# Fitting a minibinder to a GIY-YIG nuclease

This site on a GIY-YIG nuclease family protein from Mycobacteriales posed a mixed chemical problem. Tryptophan, leucine and alanine side chains lay among charged residues and exposed loop backbone, so a binder had to cover nonpolar surface while finding partners for nearby polar groups.

Target sequence: MTPTLGNVAAGRGICRYCHSKFPYDGPATLYLVADRDAVKIGCAKRGGRRIGDHLRRGWQLAWSIDVPTGDIAYNLEQAVIGWWRDELGLAPAYTSDLMPQFGATETAPWEGTPPEAVLACVDQLAKPLSLPNLHPQLTRYLTERPTSVCTPRPQRLPQAVGQLTLPGV

Starting 84-residue minibinder: MRRLFERRLRALRRRYADEFPPEVWAAVDRRVAEIRRDGSVNILSVRLRRGGNTYYVIVYRVGDEIRVYLFVRRPDGSVVRPSV

A model of the two together, with the target as the first chain:
Amino acid sequence: MTPTLGNVAAGRGICRYCHSKFPYDGPATLYLVADRDAVKIGCAKRGGRRIGDHLRRGWQLAWSIDVPTGDIAYNLEQAVIGWWRDELGLAPAYTSDLMPQFGATETAPWEGTPPEAVLACVDQLAKPLSLPNLHPQLTRYLTERPTSVCTPRPQRLPQAVGQLTLPGV
Amino acid sequence: MRRLFERRLRALRRRYADEFPPEVWAAVDRRVAEIRRDGSVNILSVRLRRGGNTYYVIVYRVGDEIRVYLFVRRPDGSVVRPSV
């Protein structure tokens, strides 16, 4: 199946009557973080700590875009996820068991959706929203694949060293 | 820049001719032409199934440049991606 130019448009995948999981009306940031195996899209309050929290867990920032409201950020995030699931057929790169803390459902395999392509998708989705020119902040991870893997918690590494493992099952 | 892109695409096609069937390269050519014709289009994607393989074509714009990203997912779940 070949999508038309309009199939990626934000209006198709966004429900105006659905409750937002990011109920924030103020200035927001849409971001993409990456590790060796995955990309993760998300939204945060502008100047908030959420991106920094991901960096501390081994993610690398690929890009971020300031947008006027949290609803815009969330709608763009959900439309990108829809593009991953429905157009590209990409499942999440992590399950909640492997990434229990934050947003496994907002991930996709890096190999199927490189950060630069996700940015181009956001630019396309944003056109019907009549936003001013988006001014993304870019890092080297726009095109470079990270070598690190996110860690859910430090207990994985200490548990491998000097701790009793659960019995053989 | 167009001359460099065309040279790179031709080299990619030659290098991976055995990995990607002709209909994938035809889809690439069609999407490159489409994005060049319409400056309001930033990204095009298509998914093609053949012989148990799933082929993905992503053509997107970065500034004035066009990028092509290809990969194939095989029946066993393994992924092959031509990198340039």
């Amino acid at each position: 199946m070949t999508p038309t130019l309009g199939n990626v448009a934000a209006g198709r995948g966004i429900c105006r009557y659905c409750h937002s999981k990011f109920p924030y009306d103020g200035p927001a940031t849409l971001y993409l973080v990456a590790d060796r195996d995955a990309v993760k899209i998300g939204c945060a309050k502008r100047g908030g700590r959420r991106i920094g929290d991901h960096l501390r867990r081994g993610w690398q920032l690929a890009w971020s875009i300031d947008v006027p409201t949290g609803d815009i950020a969330y709608n763009l995030e959900q439309a990108v996820i829809g593009w991953w699931r429905d157009e590209l057929g990409l499942a999440p790169a992590y399950t909640s068991d492997l990434m229990p803390q934050f947003g496994a459902t907002e991930t996709a395999p890096w190999e199927g959706t490189p950060p630069e392509a996700v940015l181009a998708c956001v630019d396309q989705l944003a056109k019907p929203l009549s936003l001013p020119n988006l001014h993304p902040q870019l890092t080297r991870y726009l095109t470079e694949r990270p070598t690190s893997v996110c860690t859910p918690r430090p207990q994985r590494l200490p548990q491998a060293v000097g701790q009793l493992t659960l019995p053989g099952v | 820049m167009r001359r460099l892109f065309e040279r790179r695409l031709r080299a990619l096609r030659r290098r991976y001719a055995d990995e990607f069937p002709p209909e994938v390269w035809a889809a690439v050519d069609r999407r490159v032409a489409e994005i060049r014709r319409d400056g309001s289009v930033n990204i095009l994607s298509v998914r093609l199934r053949r012989g148990g393989n799933t082929y993905y074509v992503i053509v997107y714009r970065v500034g004035d440049e066009i990028r092509v990203y290809l990969f194939v997912r095989r029946p066993d779940g393994s992924v092959v991606r031509p990198s340039v």

All structures and binding outcomes here were computed, not measured. Each variant was built on and compared with the working design, the best so far. Target residues are labelled as such; all others are the binder's.

## The strands facing target L88 and E116

R47K/Y56F/R61E changed two residues that rested against target L88 and one, R61, that grazed target A120. Its predicted grip was far looser than before. No reliable bound arrangement emerged, leaving the cause unclear.

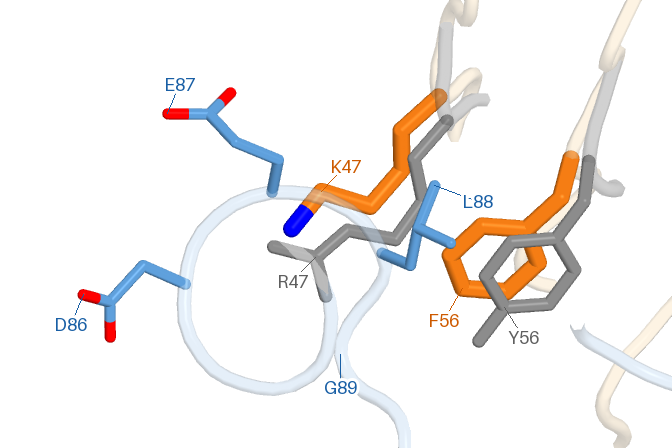
R47K and Y56F near target D86, E87, L88 and G89, with old side chains gray, new ones orange and target residues blue. The close-ups each come from a single predicted structure, whose polar contacts are dashed; the discussion ignores those that don't recur across predictions.

In L44A/Y60N/R67K, L44 had lacked a steady contact, Y60 had covered target E116, A117 and A120, and both Y60 and R67 had bonded to target E116. With these edits, the binder was predicted to bind far worse. It could not be placed confidently, but asparagine plausibly covered too little of the helix.

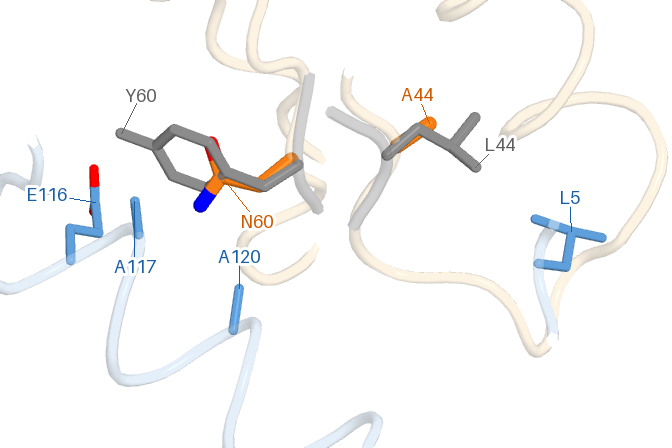
Y60N and L44A, overlaid on the earlier pose, with target L5, E116, A117 and A120.

R47W/Y56L/R61K again replaced two contacts with target L88 and the peripheral R61. The modelled hold loosened greatly. No dependable pose was available to explain why, and the starting sequence remained the working design.

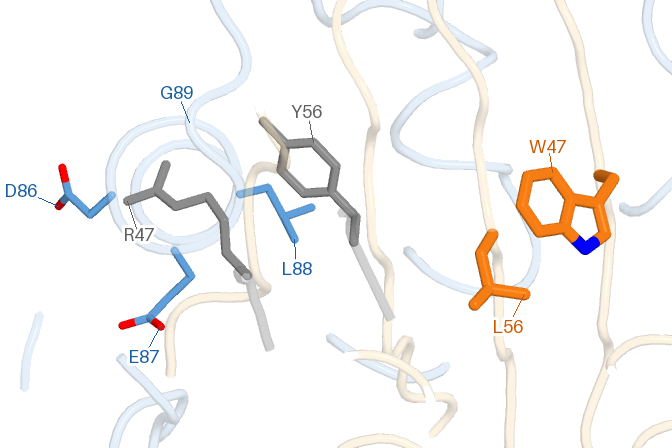
R47W and Y56L, overlaid on the earlier pose, with target D86, E87, L88 and G89.

## From target K127 to the loop around target E111

S40E/S45T/Y69H altered three hydrogen-bonding residues: S40 had reached target K127 through its backbone, S45 target W83, and Y69 the backbone of target E111. The predicted grip was tighter, and this became the working design. In a shifted pose, E40 formed a salt bridge with target K127. T45 bonded to the backbone of target M1 and lay against target W83 and L88, while H69 kept the tyrosine's hydrogen bond. Complementary charge and threonine's extra methyl group may both have helped, though neither was tested alone.

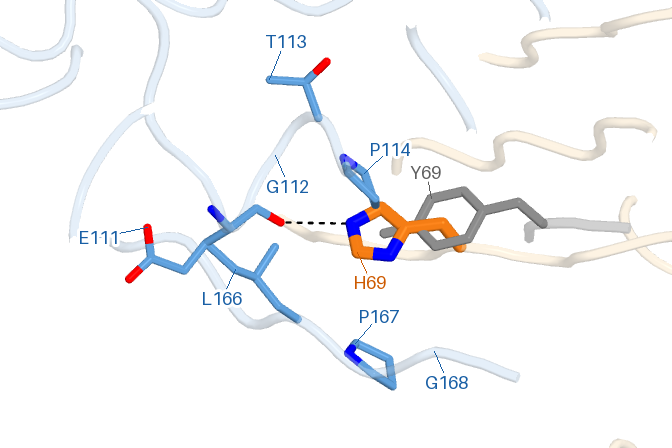
Y69H beside target E111, G112, T113 and P114.

V41I/V80L enlarged V41, which brushed target T2 and Q124, and V80, which had no steady partner. The binder was expected to bind worse. The pose moved, but neither residue gained a contact, so the contacts did not explain the loss.

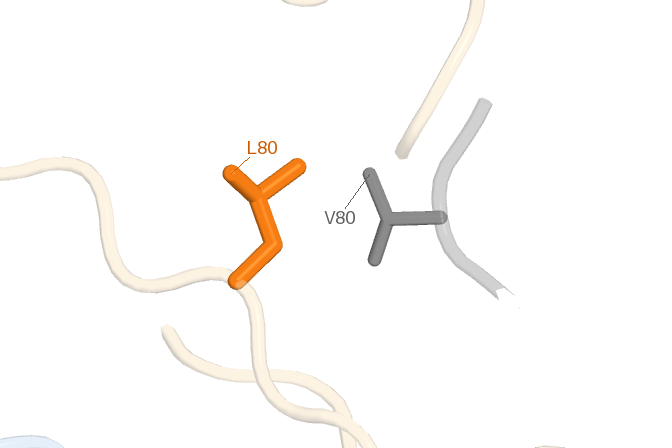
V80L, with the old binder overlaid on the new pose and no target residue close enough to draw.

F71Y/P75Q changed a ring lying against target L88, L90 and G112, and a proline without steady contact. The computed hold stayed about the same, and the edits were not kept. Y71 bonded to the backbone of target L88, perhaps only repaying the cost of taking its hydroxyl out of water.

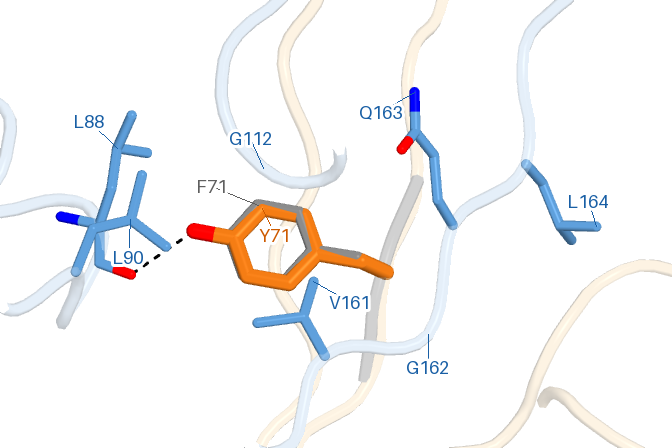
F71Y among target L88, L90, G112 and V161.

H69R/R73S replaced residues bonded to the backbones of target E111 and G89, respectively. The predicted grip was far looser. R69 kept its bond and added a salt bridge to target E111, but S73 made no steady contact, and in the shifted pose F71 left target G112. The new charge pair apparently could not offset the losses.

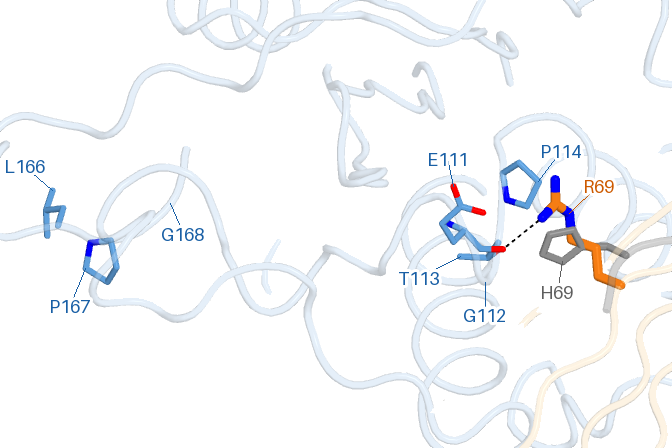
H69R beside target E111, G112, T113 and P114.

L70M/R73A edited the noncontacting L70 and again the partner of target G89. Binding was predicted to worsen. A73 had no steady contact, and as the binder shifted, R81 gained a salt bridge to target E111 while R67 lost its own to target E116. Both short replacements suggested that arginine's reach mattered at 73, though neither came alone.

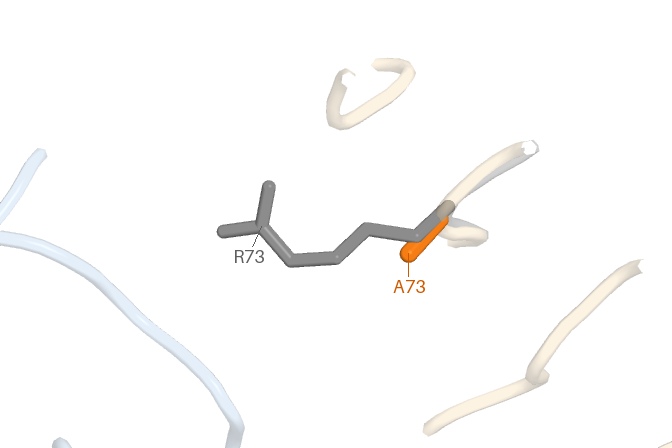
R73A, with the old binder overlaid on the new pose and no target residue close enough to draw.

## The binder's loops and the helix bearing target Q124

In N42S/R67K/F71Y, N42 had contacted target Q124, R67 target E116, and F71 target L88, L90 and G112. The modelled hold loosened. S42 bonded to target D123, Y71 bonded to the backbone of target L88, and K67 kept the salt bridge. However, E40 traded its salt bridge with target K127 for a backbone bond, so the shift in pose may have cost more than the new bonds supplied.

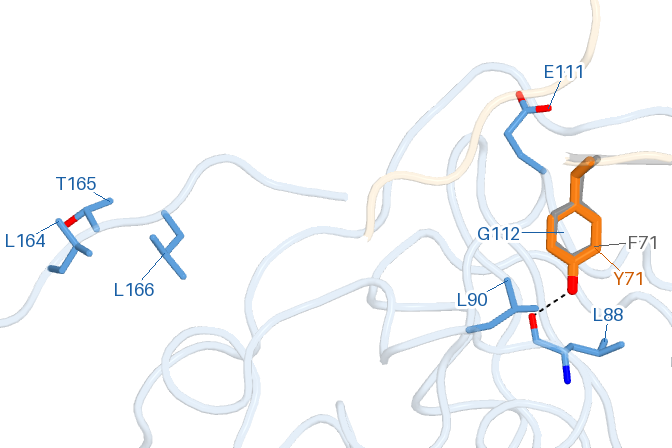
F71Y among target L88, L90, E111 and G112.

V41I/R81S changed V41, at the fringe of target T2 and Q124, and R81, which lacked a steady partner. The predicted grip tightened, and both edits were carried forward. The pose shifted, bringing S81 against target E111 and V79 against target L90 and E111, although R67 lost its salt bridge. Since V41I had also appeared in a weaker variant, the likelier explanation was that the small serine allowed a closer approach.

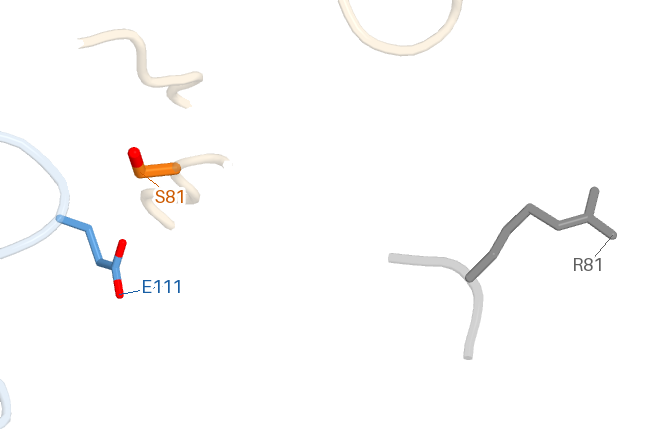
R81S near target E111, with the old binder overlaid on the new pose.

E40N/R73A replaced the side chains paired with target K127 and the backbone of target G89. The binder was expected to bind worse. N40 retained only a backbone bond to target Q124, and A73 had no steady contact. Giving up two polar links probably outweighed a new bond from S81 to target E111.

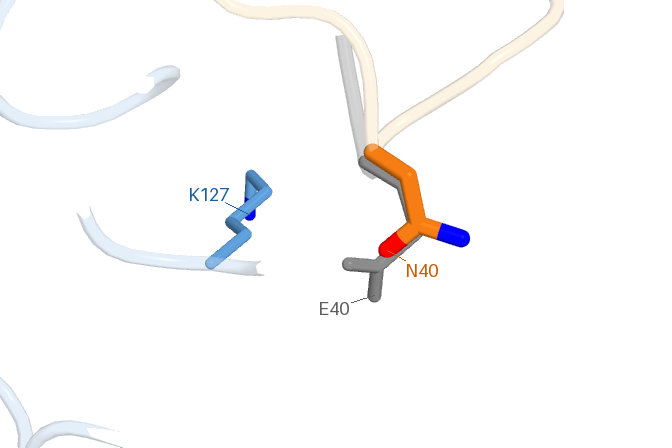
E40N beside target K127.

E40R/N42W changed the partner of target K127 and a residue resting on target Q124. The computed hold loosened greatly. W42 spread over target A120, D123, Q124 and H135, while R40 bonded to target K127 only through backbone. Positive charge near that lysine, bulk on a polar rim, or both could have been responsible.

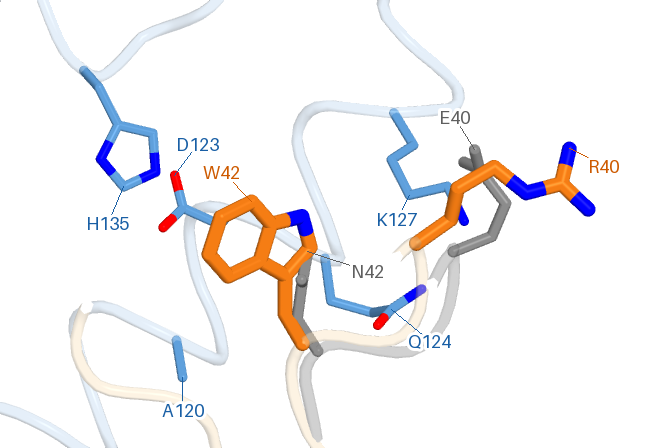
N42W and E40R with target A120, D123, Q124, K127 and H135.

In N42Y/Y60I/R73S, N42 had touched target Q124, Y60 target E116, A117 and A120, and R73 target G89. The predicted grip was far looser. No trustworthy pose remained, as in the earlier variant lacking Y60, hinting that its broad ring suited this alanine-lined surface.

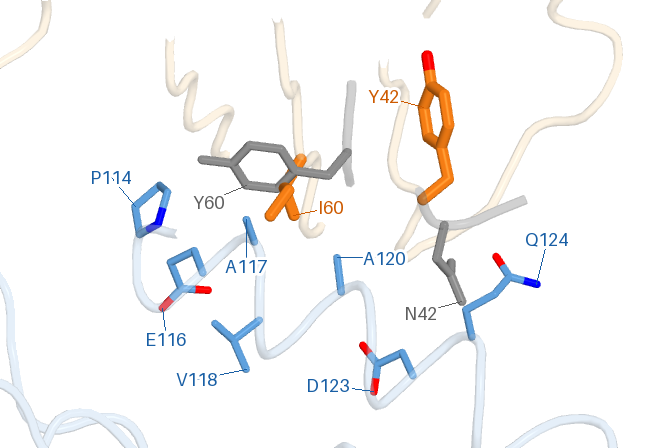
Y60I and N42Y, overlaid on the earlier pose, with target E116, A117, A120, D123 and Q124.

## The patch around target W83 and its rim

I43M/R67M replaced I43, seated among target W83, A120, C121 and Q124, and R67, now only grazing target E116. Binding was predicted to be far worse. M43 lost target Q124, M67 had no steady contact, and the shift broke hydrogen bonds from E40 and T45. Flexible methionine may have positioned the strand less well than branched isoleucine.

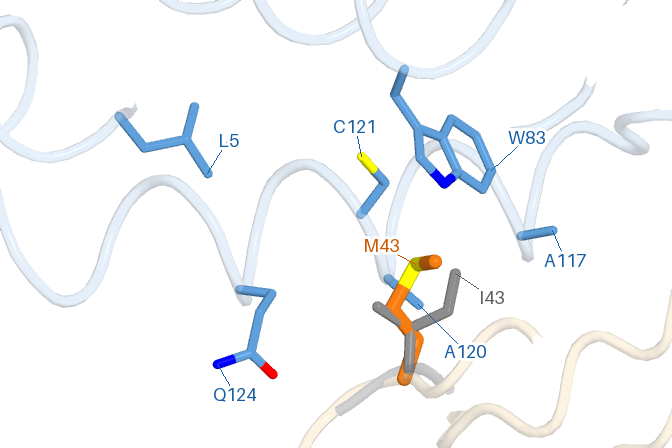
I43M among target W83, A120, C121 and Q124.

N42S/F71N shrank the residue on target Q124 and replaced the ring on target L88, L90 and G112. The modelled hold tightened, making this the working design. S42 bonded to target D123 and K127, while E40 lost its salt bridge. N71 scarcely reached the target, but Y56 settled onto target L90 and G112, bonding to the latter's backbone. N42S had earlier appeared in a weaker variant, so any benefit seemed to depend on context, perhaps on reaching target K127.

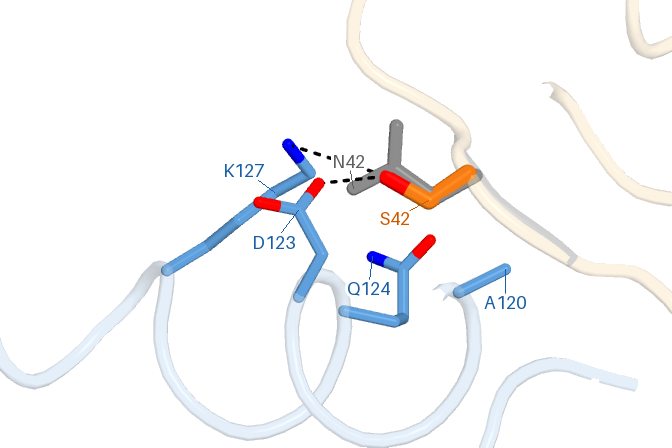
N42S with target A120, D123, Q124 and K127, the old binder overlaid on the new pose.

I41M/S83E changed I41, which skimmed target T2 and Q124, and the noncontacting S83. The predicted grip was about as tight as before, and the edits were dropped. M41 met target T2 and E83 met target P114, but repulsion from nearby target E116 may have cancelled the gain.

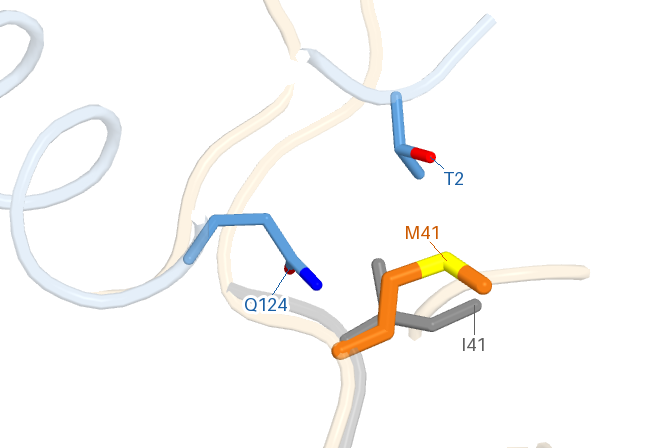
I41M near target T2 and Q124.

In I43V/R47K/I58M, I43 had touched target P3, W83, A120, C121 and Q124, R47 had skirted target D86 through G89, and I58 had covered target W83 and L88. The binder was expected to bind far worse. In the shifted pose, K47 bonded to the backbone of target D86 and M58 reached target A117, but V43 lost target W83, A120 and C121. Valine was probably too short to fill that patch.

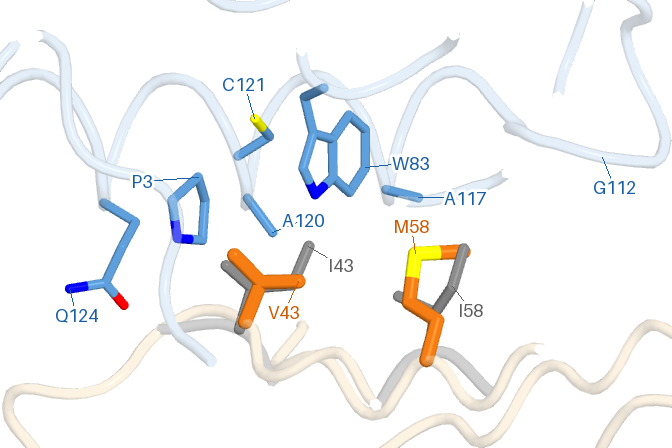
I43V and I58M with target P3, W83, A117, A120, C121 and Q124.

I41Y/H69Y enlarged the marginal I41 and restored tyrosine where histidine had contacted target E111 and P114. The computed hold loosened. Y41 reached target T2 and Y69 kept the backbone bond, but Y56 lost its contact with target L90 and its bond to target G112, suggesting an indirect cost.

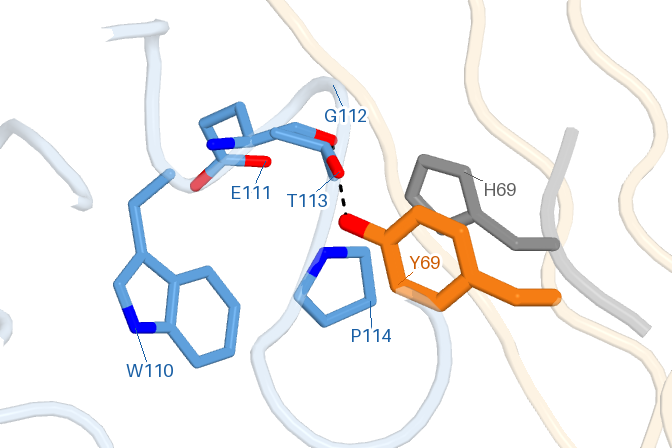
H69Y beside target W110, E111, G112, T113 and P114.

## The whole interface

The best design carried S40E/V41I/N42S/S45T/Y69H/F71N/R81S. It was predicted to bind far better than the start, with a confidently modelled interface.

Final sequence: MRRLFERRLRALRRRYADEFPPEVWAAVDRRVAEIRRDGEISILTVRLRRGGNTYYVIVYRVGDEIRVHLNVRRPDGSVVSPSV

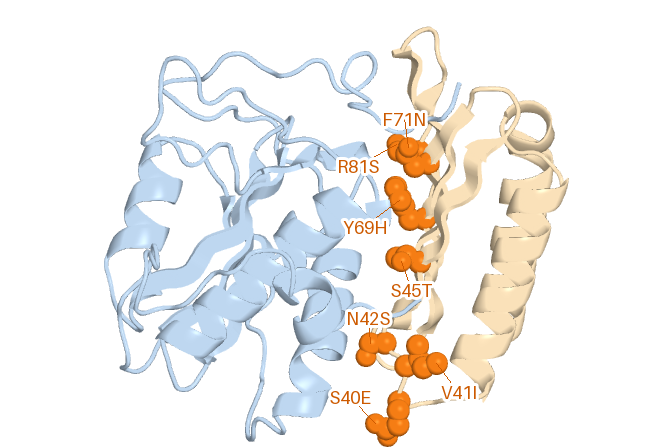
The final complex, with the target pale blue, the binder pale orange and side chains that differ from the start as orange spheres.

The predictions favored a nonpolar centre of branched side chains, with I43, T45 and I58 against target W83. Aromatic rings flanked it: Y56 on target L88, L90 and G112, and Y60 on target E116, A117 and A120. At the rim they favored compact polar residues, with S42 bonding to target D123 and K127, and H69 and S81 to the backbone of target E111. E40 also contacted target K127, ultimately through backbone.

Because edits came in groups, the cautions remained inferences. The predictions argued against methionine or valine at 43, losing the ring at 60, large aromatics at 42 and arginine at 40 or 69. They also disfavored shortening R73, although its bond was absent from the final interface. Added contacts tended not to pay when they disturbed the packing already in place.